The target was a helix-turn-helix domain-containing protein from Eubacteriales.

Target sequence: MSFGSILKELRKANHITQGELAEFLKVSRPTIAGYETKDKQPDFEKLIKLSEFFNVSIDYLITGDSFGKSNPNLTETNQKIYSDYELEHSLMRQFIKLSYESRVDLIELAKVLQLRDKMHEPNL

Starting antibody Fv, numbered sequentially along each chain: VH: QVQLQQSGAELVKPGASVKISCKASGVSLINPWFNWVKQRPGKGLEWIGQILPLIDKRNYNGKFKGKATLTADKSSSTAYMQLSSLSSEDSAVYFCARQIMYGKEKWMEYWGQGTSVTVSS VL: DIQMTQTTSSLSASLGDRVTISCRASQDINKYLNWYQQKPDGTVKLLIYYAKNLASGVPSRFSGSGSGTDYSLTISNLEQEDIATYFCQQDKDRTSTFGGGTKLEIK

Co-folded model of the target and the binder:
Amino acid sequence: MSFGSILKELRKANHITQGELAEFLKVSRPTIAGYETKDKQPDFEKLIKLSEFFNVSIDYLITGDSFGKSNPNLTETNQKIYSDYELEHSLMRQFIKLSYESRVDLIELAKVLQLRDKMHEPNL
Amino acid sequence: QVQLQQSGAELVKPGASVKISCKASGVSLINPWFNWVKQRPGKGLEWIGQILPLIDKRNYNGKFKGKATLTADKSSSTAYMQLSSLSSEDSAVYFCARQIMYGKEKWMEYWGQGTSVTVSS
Amino acid sequence: DIQMTQTTSSLSASLGDRVTISCRASQDINKYLNWYQQKPDGTVKLLIYYAKNLASGVPSRFSGSGSGTDYSLTISNLEQEDIATYFCQQDKDRTSTFGGGTKLEIK
């Protein structure tokens, strides 16, 4: 699926007009139409805003991967990718319930865990 | 933890108007819809409508257009519902609920305690 | 509007039983269906979202299933605290709608 088709599906499913989304992003309505139908691409700032607005990962916005649905003929690699998407989805469901301060604290905790993980991989 | 606190019970006369408030605390920073739900005594839940304060967007159940007016104050995280031209049919408990939006999925995760409105002569 | 039908308005069961509450939509809602519990004191809480996902703090004896137009809520190993009315709700359409509710009583 393309970014444009994913954006259109998200917008329609949430009952948001192109004009309303344009006002939120501080762009023109033709710019939103261009994203949806002409393969025009938003910059990173707008992509982050869209990710936050719809509470989806930037990866989902770009690739359209369905969370929680996969081919039953999974390989070991596909199972790992699928499990990672499920874990990401679960994390986001909790994250969006947090206050701003708590979100900042969670990000700092993730940095600490990243350092811990590097300590357990001494040959890097 | 998000909490919704609704204004107190109302006893009003037919033909009057009433305005019910719903204040959110515990702050969600992501695009919350405020939903309003009616429940008459001994009856089920009936969706009235919703407001998304971020973009000033309202959706109404057609049955309640002209009856209910939804507004919000972003600075105080408070949503309001005004009911006009009250009749005995409007006697009910009114709930507010905060809807979580996640991609195309939506659910009402947080509910207020309800506000009882009684219309009597 | 999408109409939601819960044909069973009242249900009696014994502690420890498994019960299933059905909900039917007038058209395909593609799993955009949620379940809510209303306790006798009137308080409402979310149980299930997107047909099958448990809300935070909901015991694992609750489960949801279904697709298309037909959905169900299953409560296994019934406990006293499960005395409540259960509502399904579609969030597919701009106008959300609830089922009529199923009141669960423990014998």

Nothing was measured in a lab: all structures and effects on binding are model predictions.

## Candidate 1: VH 33 and VL 94

The replacements W to F at VH position 33 and R to I at VL position 94 improved the modelled interface. In CDR-H1, W33 had only grazed the target's N14 and I16, and F33 made no lasting contact. In CDR-L3, I94 kept the arginine's packing and backbone hydrogen bond with the target's H15, so neither required a positive charge. The pose shifted, and neither replacement could be credited alone. Both entered the working design.

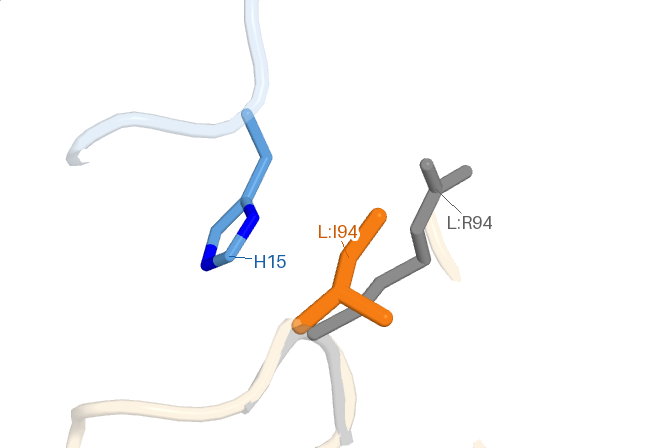
R to I at VL position 94 beside the target's H15, with the old binder overlaid on the new pose, the old side chain gray, the new one orange and target residues blue. Here and below, any dashes link polar atoms that lie close in one sampled model; the description keeps to bonds found in a majority of the models.

## Candidate 2: VH 102

Changing Y to Q at VH position 102 brought a large predicted gain. This CDR-H3 tyrosine had rested against the target's N55 and Y85, whereas glutamine only brushed F54, N55, N78, I81 and Y85. Lighter contact does not itself explain a gain, but the pose moved, and a slimmer, flexible side chain may have let the loop settle better. Q102 was carried forward.

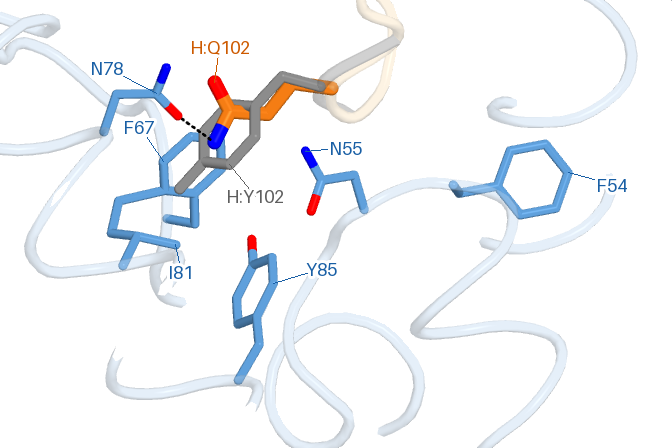
Y to Q at VH position 102 near the target's F54, N55, N78, I81 and Y85, with the old binder overlaid on the new pose.

## Candidate 3: VH 102 and 104

With Q to Y at VH position 102 and K to I at VH position 104, this candidate ranked far lower. The restored tyrosine leaned on the target's I81. I104 lay against the target's E9, L10 and A13, but could not form the lysine's salt bridge to E9. Returning the ring probably contributed, given the previous result, and both replacements were dropped.

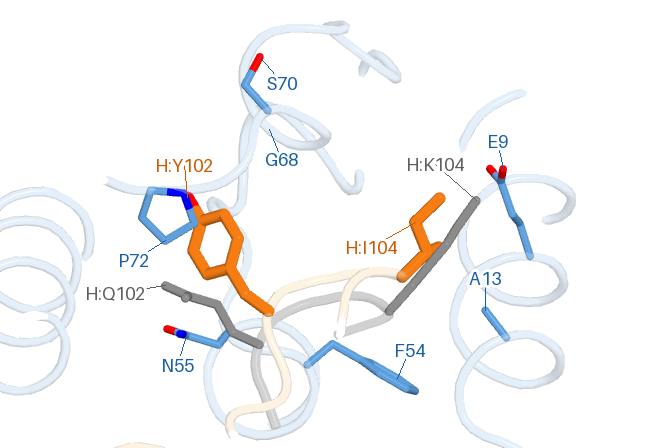
Q to Y at VH position 102 and K to I at VH position 104, with target residues including E9, A13, F54 and N55.

## Candidate 4: VH 106 and VL 93

Pairing K to E at VH position 106 with D to Y at VL position 93 caused a large predicted loss. VH K106 had hydrogen-bonded to the backbone of the target's A13, while VL D93 had barely reached its H15. Glutamate cannot donate such a bond, a plausible problem. However, the variant could not be placed reliably on the target, so its contacts were unknown. It was set aside.

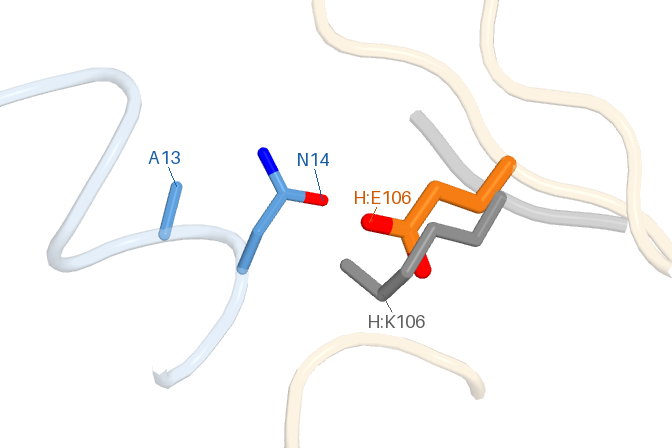
K to E at VH position 106 near the target's A13 and N14, with the variant overlaid on the earlier design's pose.

## Candidate 5: VH 101

The modelled interface deteriorated sharply with M to K at VH position 101. Methionine had nestled against the target's N14, F53 and F54. Lysine retained packing only with F53, although it hydrogen-bonded to that residue's backbone and, through its own backbone, to N55. The pose moved, and VH L29 left the target's Y82. A charge probably suited this partly aromatic spot poorly, and M101 stayed.

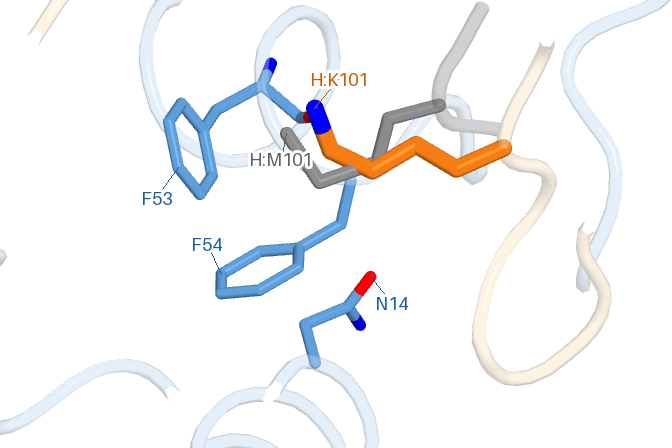
M to K at VH position 101 among the target's N14, F53 and F54.

## Candidate 6: VH 55 and 104

A large predicted loss followed I to F at VH position 55 together with K to I at VH position 104. In CDR-H2, I55 had sat against the target's F24 and F53, and the larger ring also reached I16 and E20. Meanwhile, VH I104 gave up the salt bridge to the target's E9, and VL I94 lost its backbone bond to H15. Touching more of the target did not rescue the pair, and neither was kept.

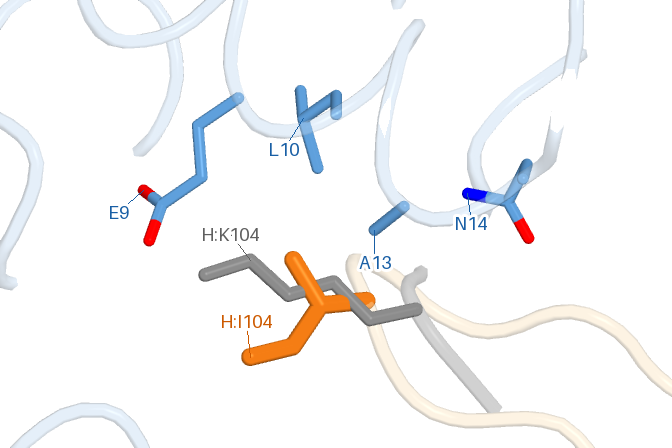
K to I at VH position 104 beside the target's E9, L10, A13 and N14.

## Candidate 7: VH 104 and VL 93

Combining K to T at VH position 104 with D to Y at VL position 93 left the ranking about level. VH T104 packed against the target's E9, L10 and A13 without a salt bridge, and VL Y93 skimmed H15 as the aspartate had. The pose shifted, and VH L29 lost the target's Y82. The salt bridge thus seemed dispensable in this pairing, and tolerance of Y93 made the glutamate the likelier problem in candidate 4. The working design stood.

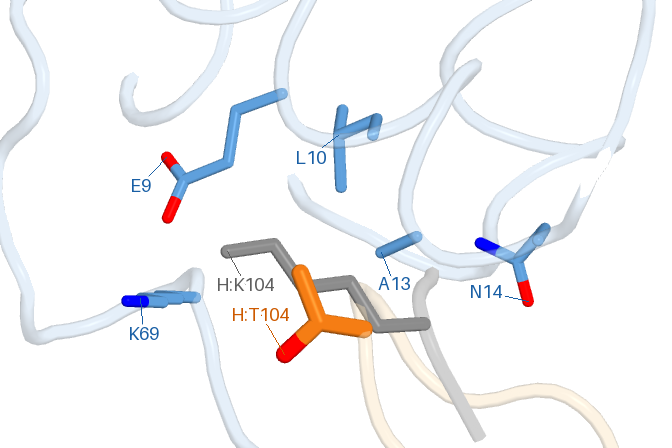
K to T at VH position 104 with the target's E9, L10, A13, N14 and K69.

## Candidate 8: VH 103 and VL 54

The candidate carrying G to V at VH position 103 and L to I at VL position 54 ranked much lower. The glycine's backbone had hydrogen-bonded to the target's N14 and F54. Valine lost those bonds and met L10, Y60 and P72 instead, while VL position 54 lost a faint touch on N73.

In the altered pose, VH I30, I100 and Q102 found the target's L74, T75 and N73, respectively, but earlier contacts with F53, A13 and H15 disappeared. A branched side chain probably blocked the close approach that glycine allowed, though it was not tested alone. Both replacements were discarded.

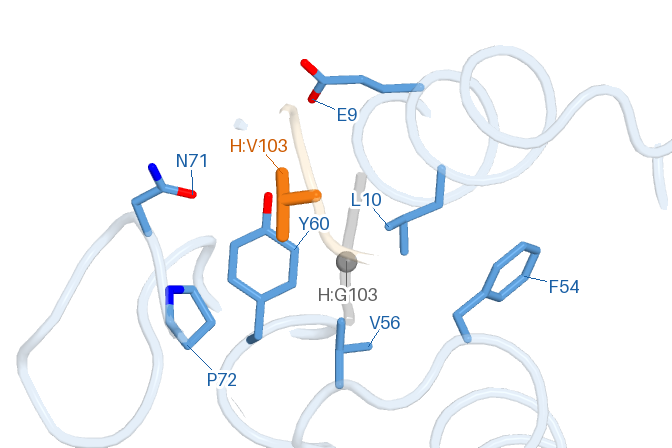
G to V at VH position 103 with target residues including L10, F54, Y60 and P72.

## Candidate 9: VH 104

On its own, K to I at VH position 104 gave a predicted loss. Isoleucine again added packing on the target's L10 and gave up the E9 salt bridge. VH Q102 gained hydrogen bonds to the target's N55, while VH L29 lost Y82. Since threonine had been tolerated in a pair, the missing charge may not be the whole explanation, and a wholly nonpolar group may sit badly beside E9. The milder loss suggested that the accompanying replacements had also hurt candidates 3 and 6. K104 remained.

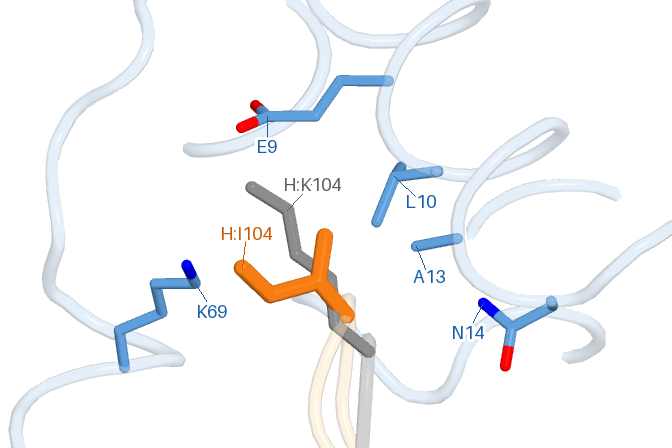
K to I at VH position 104 against the target's E9, L10 and A13, with N14 and K69 also drawn.

## Candidate 10: VH 109

After E to Y at VH position 109, the modelled interface deteriorated greatly. This CDR-H3 glutamate had only grazed the target's N78, and tyrosine found no stable partner on the target. The pose shifted, and VH Q102 gained a hydrogen bond to the target's N55. These contacts did not explain the loss, and the replacement was rejected.

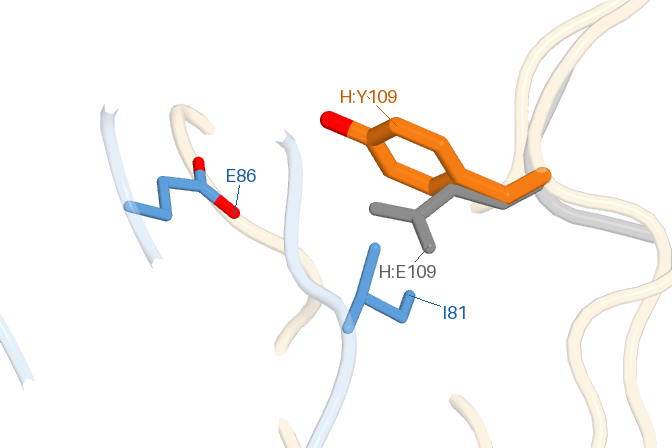
E to Y at VH position 109 with the target's I81 and E86, the old binder overlaid on the new pose.

## Candidate 11: VH 54

Replacing L with P at VH position 54 produced a predicted gain. Proline packed against the target's F24 and F53, just as leucine had. As the pose adjusted, VH F33 picked up the target's F53 and VH L52 let it go. VH I55 also reached I16, and VH K106 formed a hydrogen bond to N14. The compact, rigid ring may have shaped CDR-H2 to seat its neighbours better. P54 joined the working design.

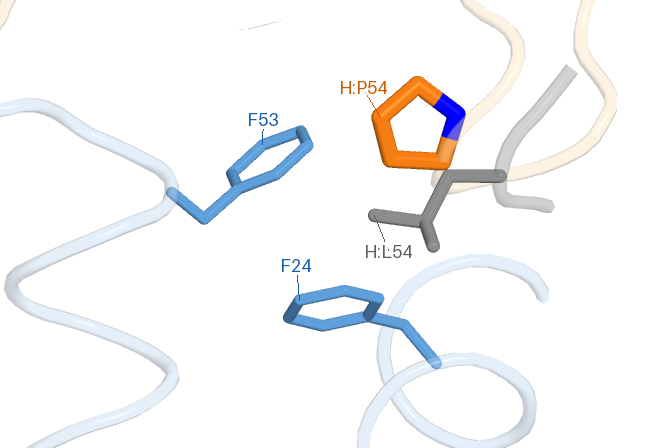
L to P at VH position 54 against the target's F24 and F53.

## Candidate 12: VH 29

The replacement L to F at VH position 29 made little difference to the ranking. Both side chains rested on the target's Y82, so this CDR-H1 position appeared to accept either aliphatic or aromatic packing. L29 was retained.

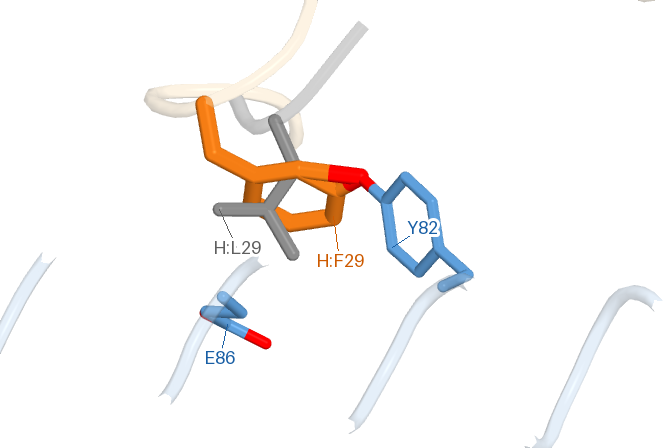
L to F at VH position 29 near the target's Y82 and E86.

## Candidate 13: VH 55 and 110

Together, I to Y at VH position 55 and Y to H at VH position 110 ranked far lower. Y55 kept the target's F24 and F53 but lost I16, while position 110 had no consistent target contact in either form. The pose moved, taking VH P54 off the target's F53 and bringing VH I30 onto E52. As with phenylalanine, an aromatic ring at position 55 may have been too bulky, though neither was tested alone. The pair was dropped.

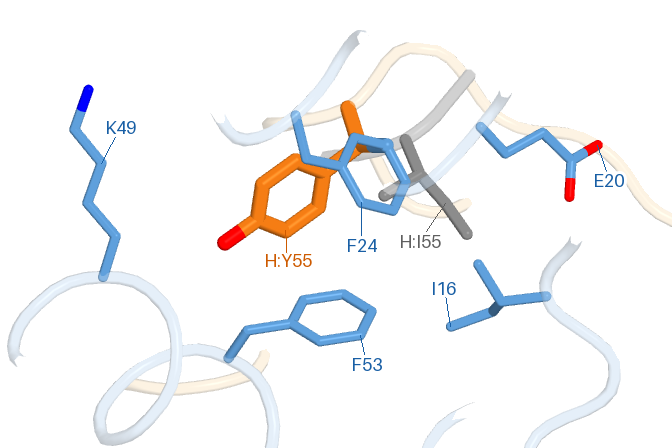
I to Y at VH position 55 among the target's I16, E20, F24, K49 and F53.

## Candidate 14: VL 94

With I to H at VL position 94, the modelled interface deteriorated. Histidine preserved both the packing and the backbone hydrogen bond with the target's H15. The pose shifted, and VH Q102 gained a bond to the backbone of the target's N55. The contacts gave no clear reason for the loss, though a nonpolar side chain may fit better against H15. I94 stayed.

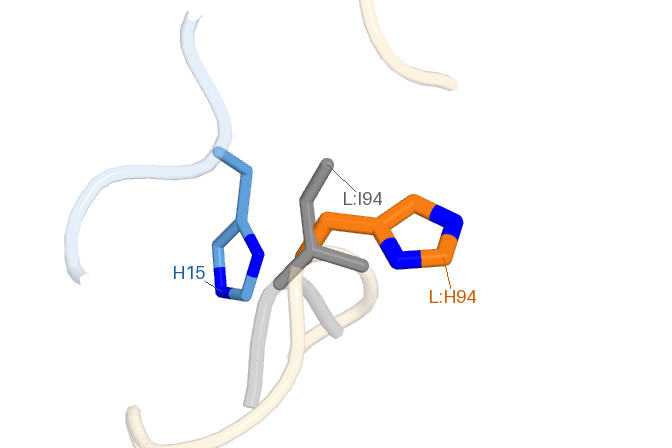
I to H at VL position 94 beside the target's H15.

## Candidate 15: VH 100 and 109

A predicted loss came from I to Y at VH position 100 plus E to H at VH position 109. I100 had lightly touched the target's N55, whereas tyrosine packed against Y82. Neither residue at position 109 held a target contact. Replacing E109 had now twice accompanied a loss, hinting at a role in supporting the loop, but the two effects could not be separated here. Neither replacement was adopted.

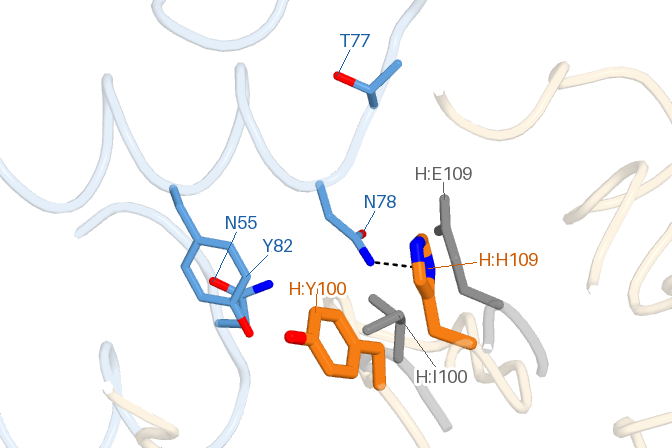
I to Y at VH position 100 and E to H at VH position 109, with the target's N55, T77, N78 and Y82.

## Candidate 16: VL 55

The ranking was essentially unchanged by A to H at VL position 55. This CDR-L2 alanine had made no lasting target contact, while histidine reached the target's T75 in a shifted pose. The added contact brought no evident benefit, and alanine was kept.

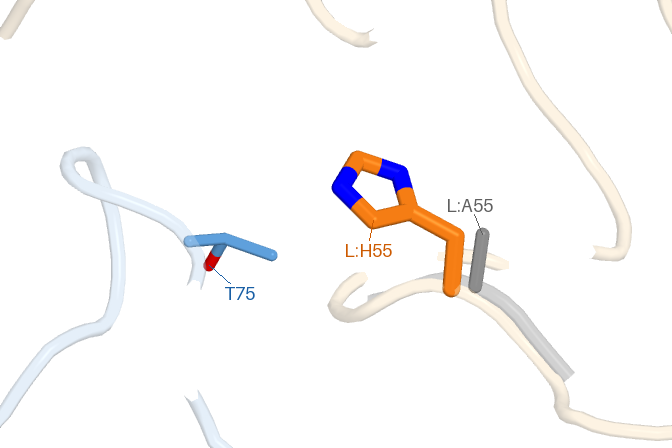
A to H at VL position 55 next to the target's T75.

## What the predictions favor

Candidate 11 was the best design overall, ranking far above the start with a confidently predicted interface. It carried W to F at VH position 33, L to P at VH position 54, Y to Q at VH position 102 and R to I at VL position 94.

Final sequence: VH: QVQLQQSGAELVKPGASVKISCKASGVSLINPFFNWVKQRPGKGLEWIGQILPPIDKRNYNGKFKGKATLTADKSSSTAYMQLSSLSSEDSAVYFCARQIMQGKEKWMEYWGQGTSVTVSS VL: DIQMTQTTSSLSASLGDRVTISCRASQDINKYLNWYQQKPDGTVKLLIYYAKNLASGVPSRFSGSGSGTDYSLTISNLEQEDIATYFCQQDKDITSTFGGGTKLEIK

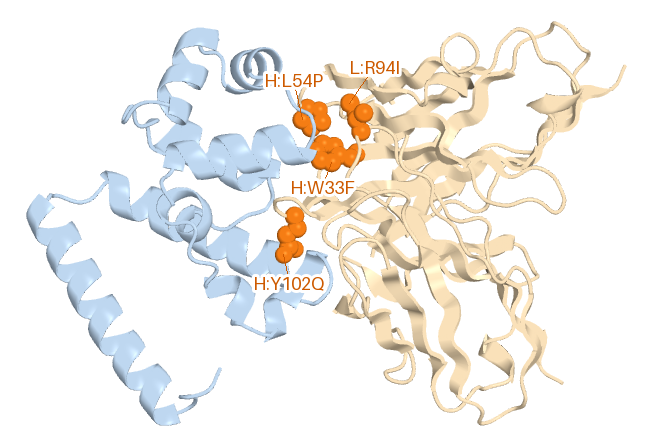
The whole final complex, with the target pale blue, the binder pale orange and side chains that differ from the start as orange spheres.

The predictions favored modestly sized nonpolar side chains on the target's hydrophobic patch: VH P54 and I55 against F24 and F53, with I55 also reaching I16 and VH F33 adjoining F53. Uncharged VH M101 suited the spot between the target's N14 and F54, and either leucine or phenylalanine at VH position 29 served for Y82.

Backbone hydrogen bonds carried much of the rest. VH G103 bonded to the target's N14 and F54, VH N31 to F53, VH M101 to N55, and VL K92 and I94 to H15, where isoleucine outranked histidine. Lysines complemented the polar sites, with VH K57 pairing with the target's E20, K104 with E9, and K106 bonding to A13 and N14.

In VH, the predictions argued against tyrosine at 102 or 109, lysine at 101 and isoleucine at 104. Less certainly, because these came only in pairs, they disfavored aromatic rings at 55, valine at 103 and glutamate at 106. Overall, they favored a close fit with these backbone bonds intact over larger side chains that simply reached more of the target.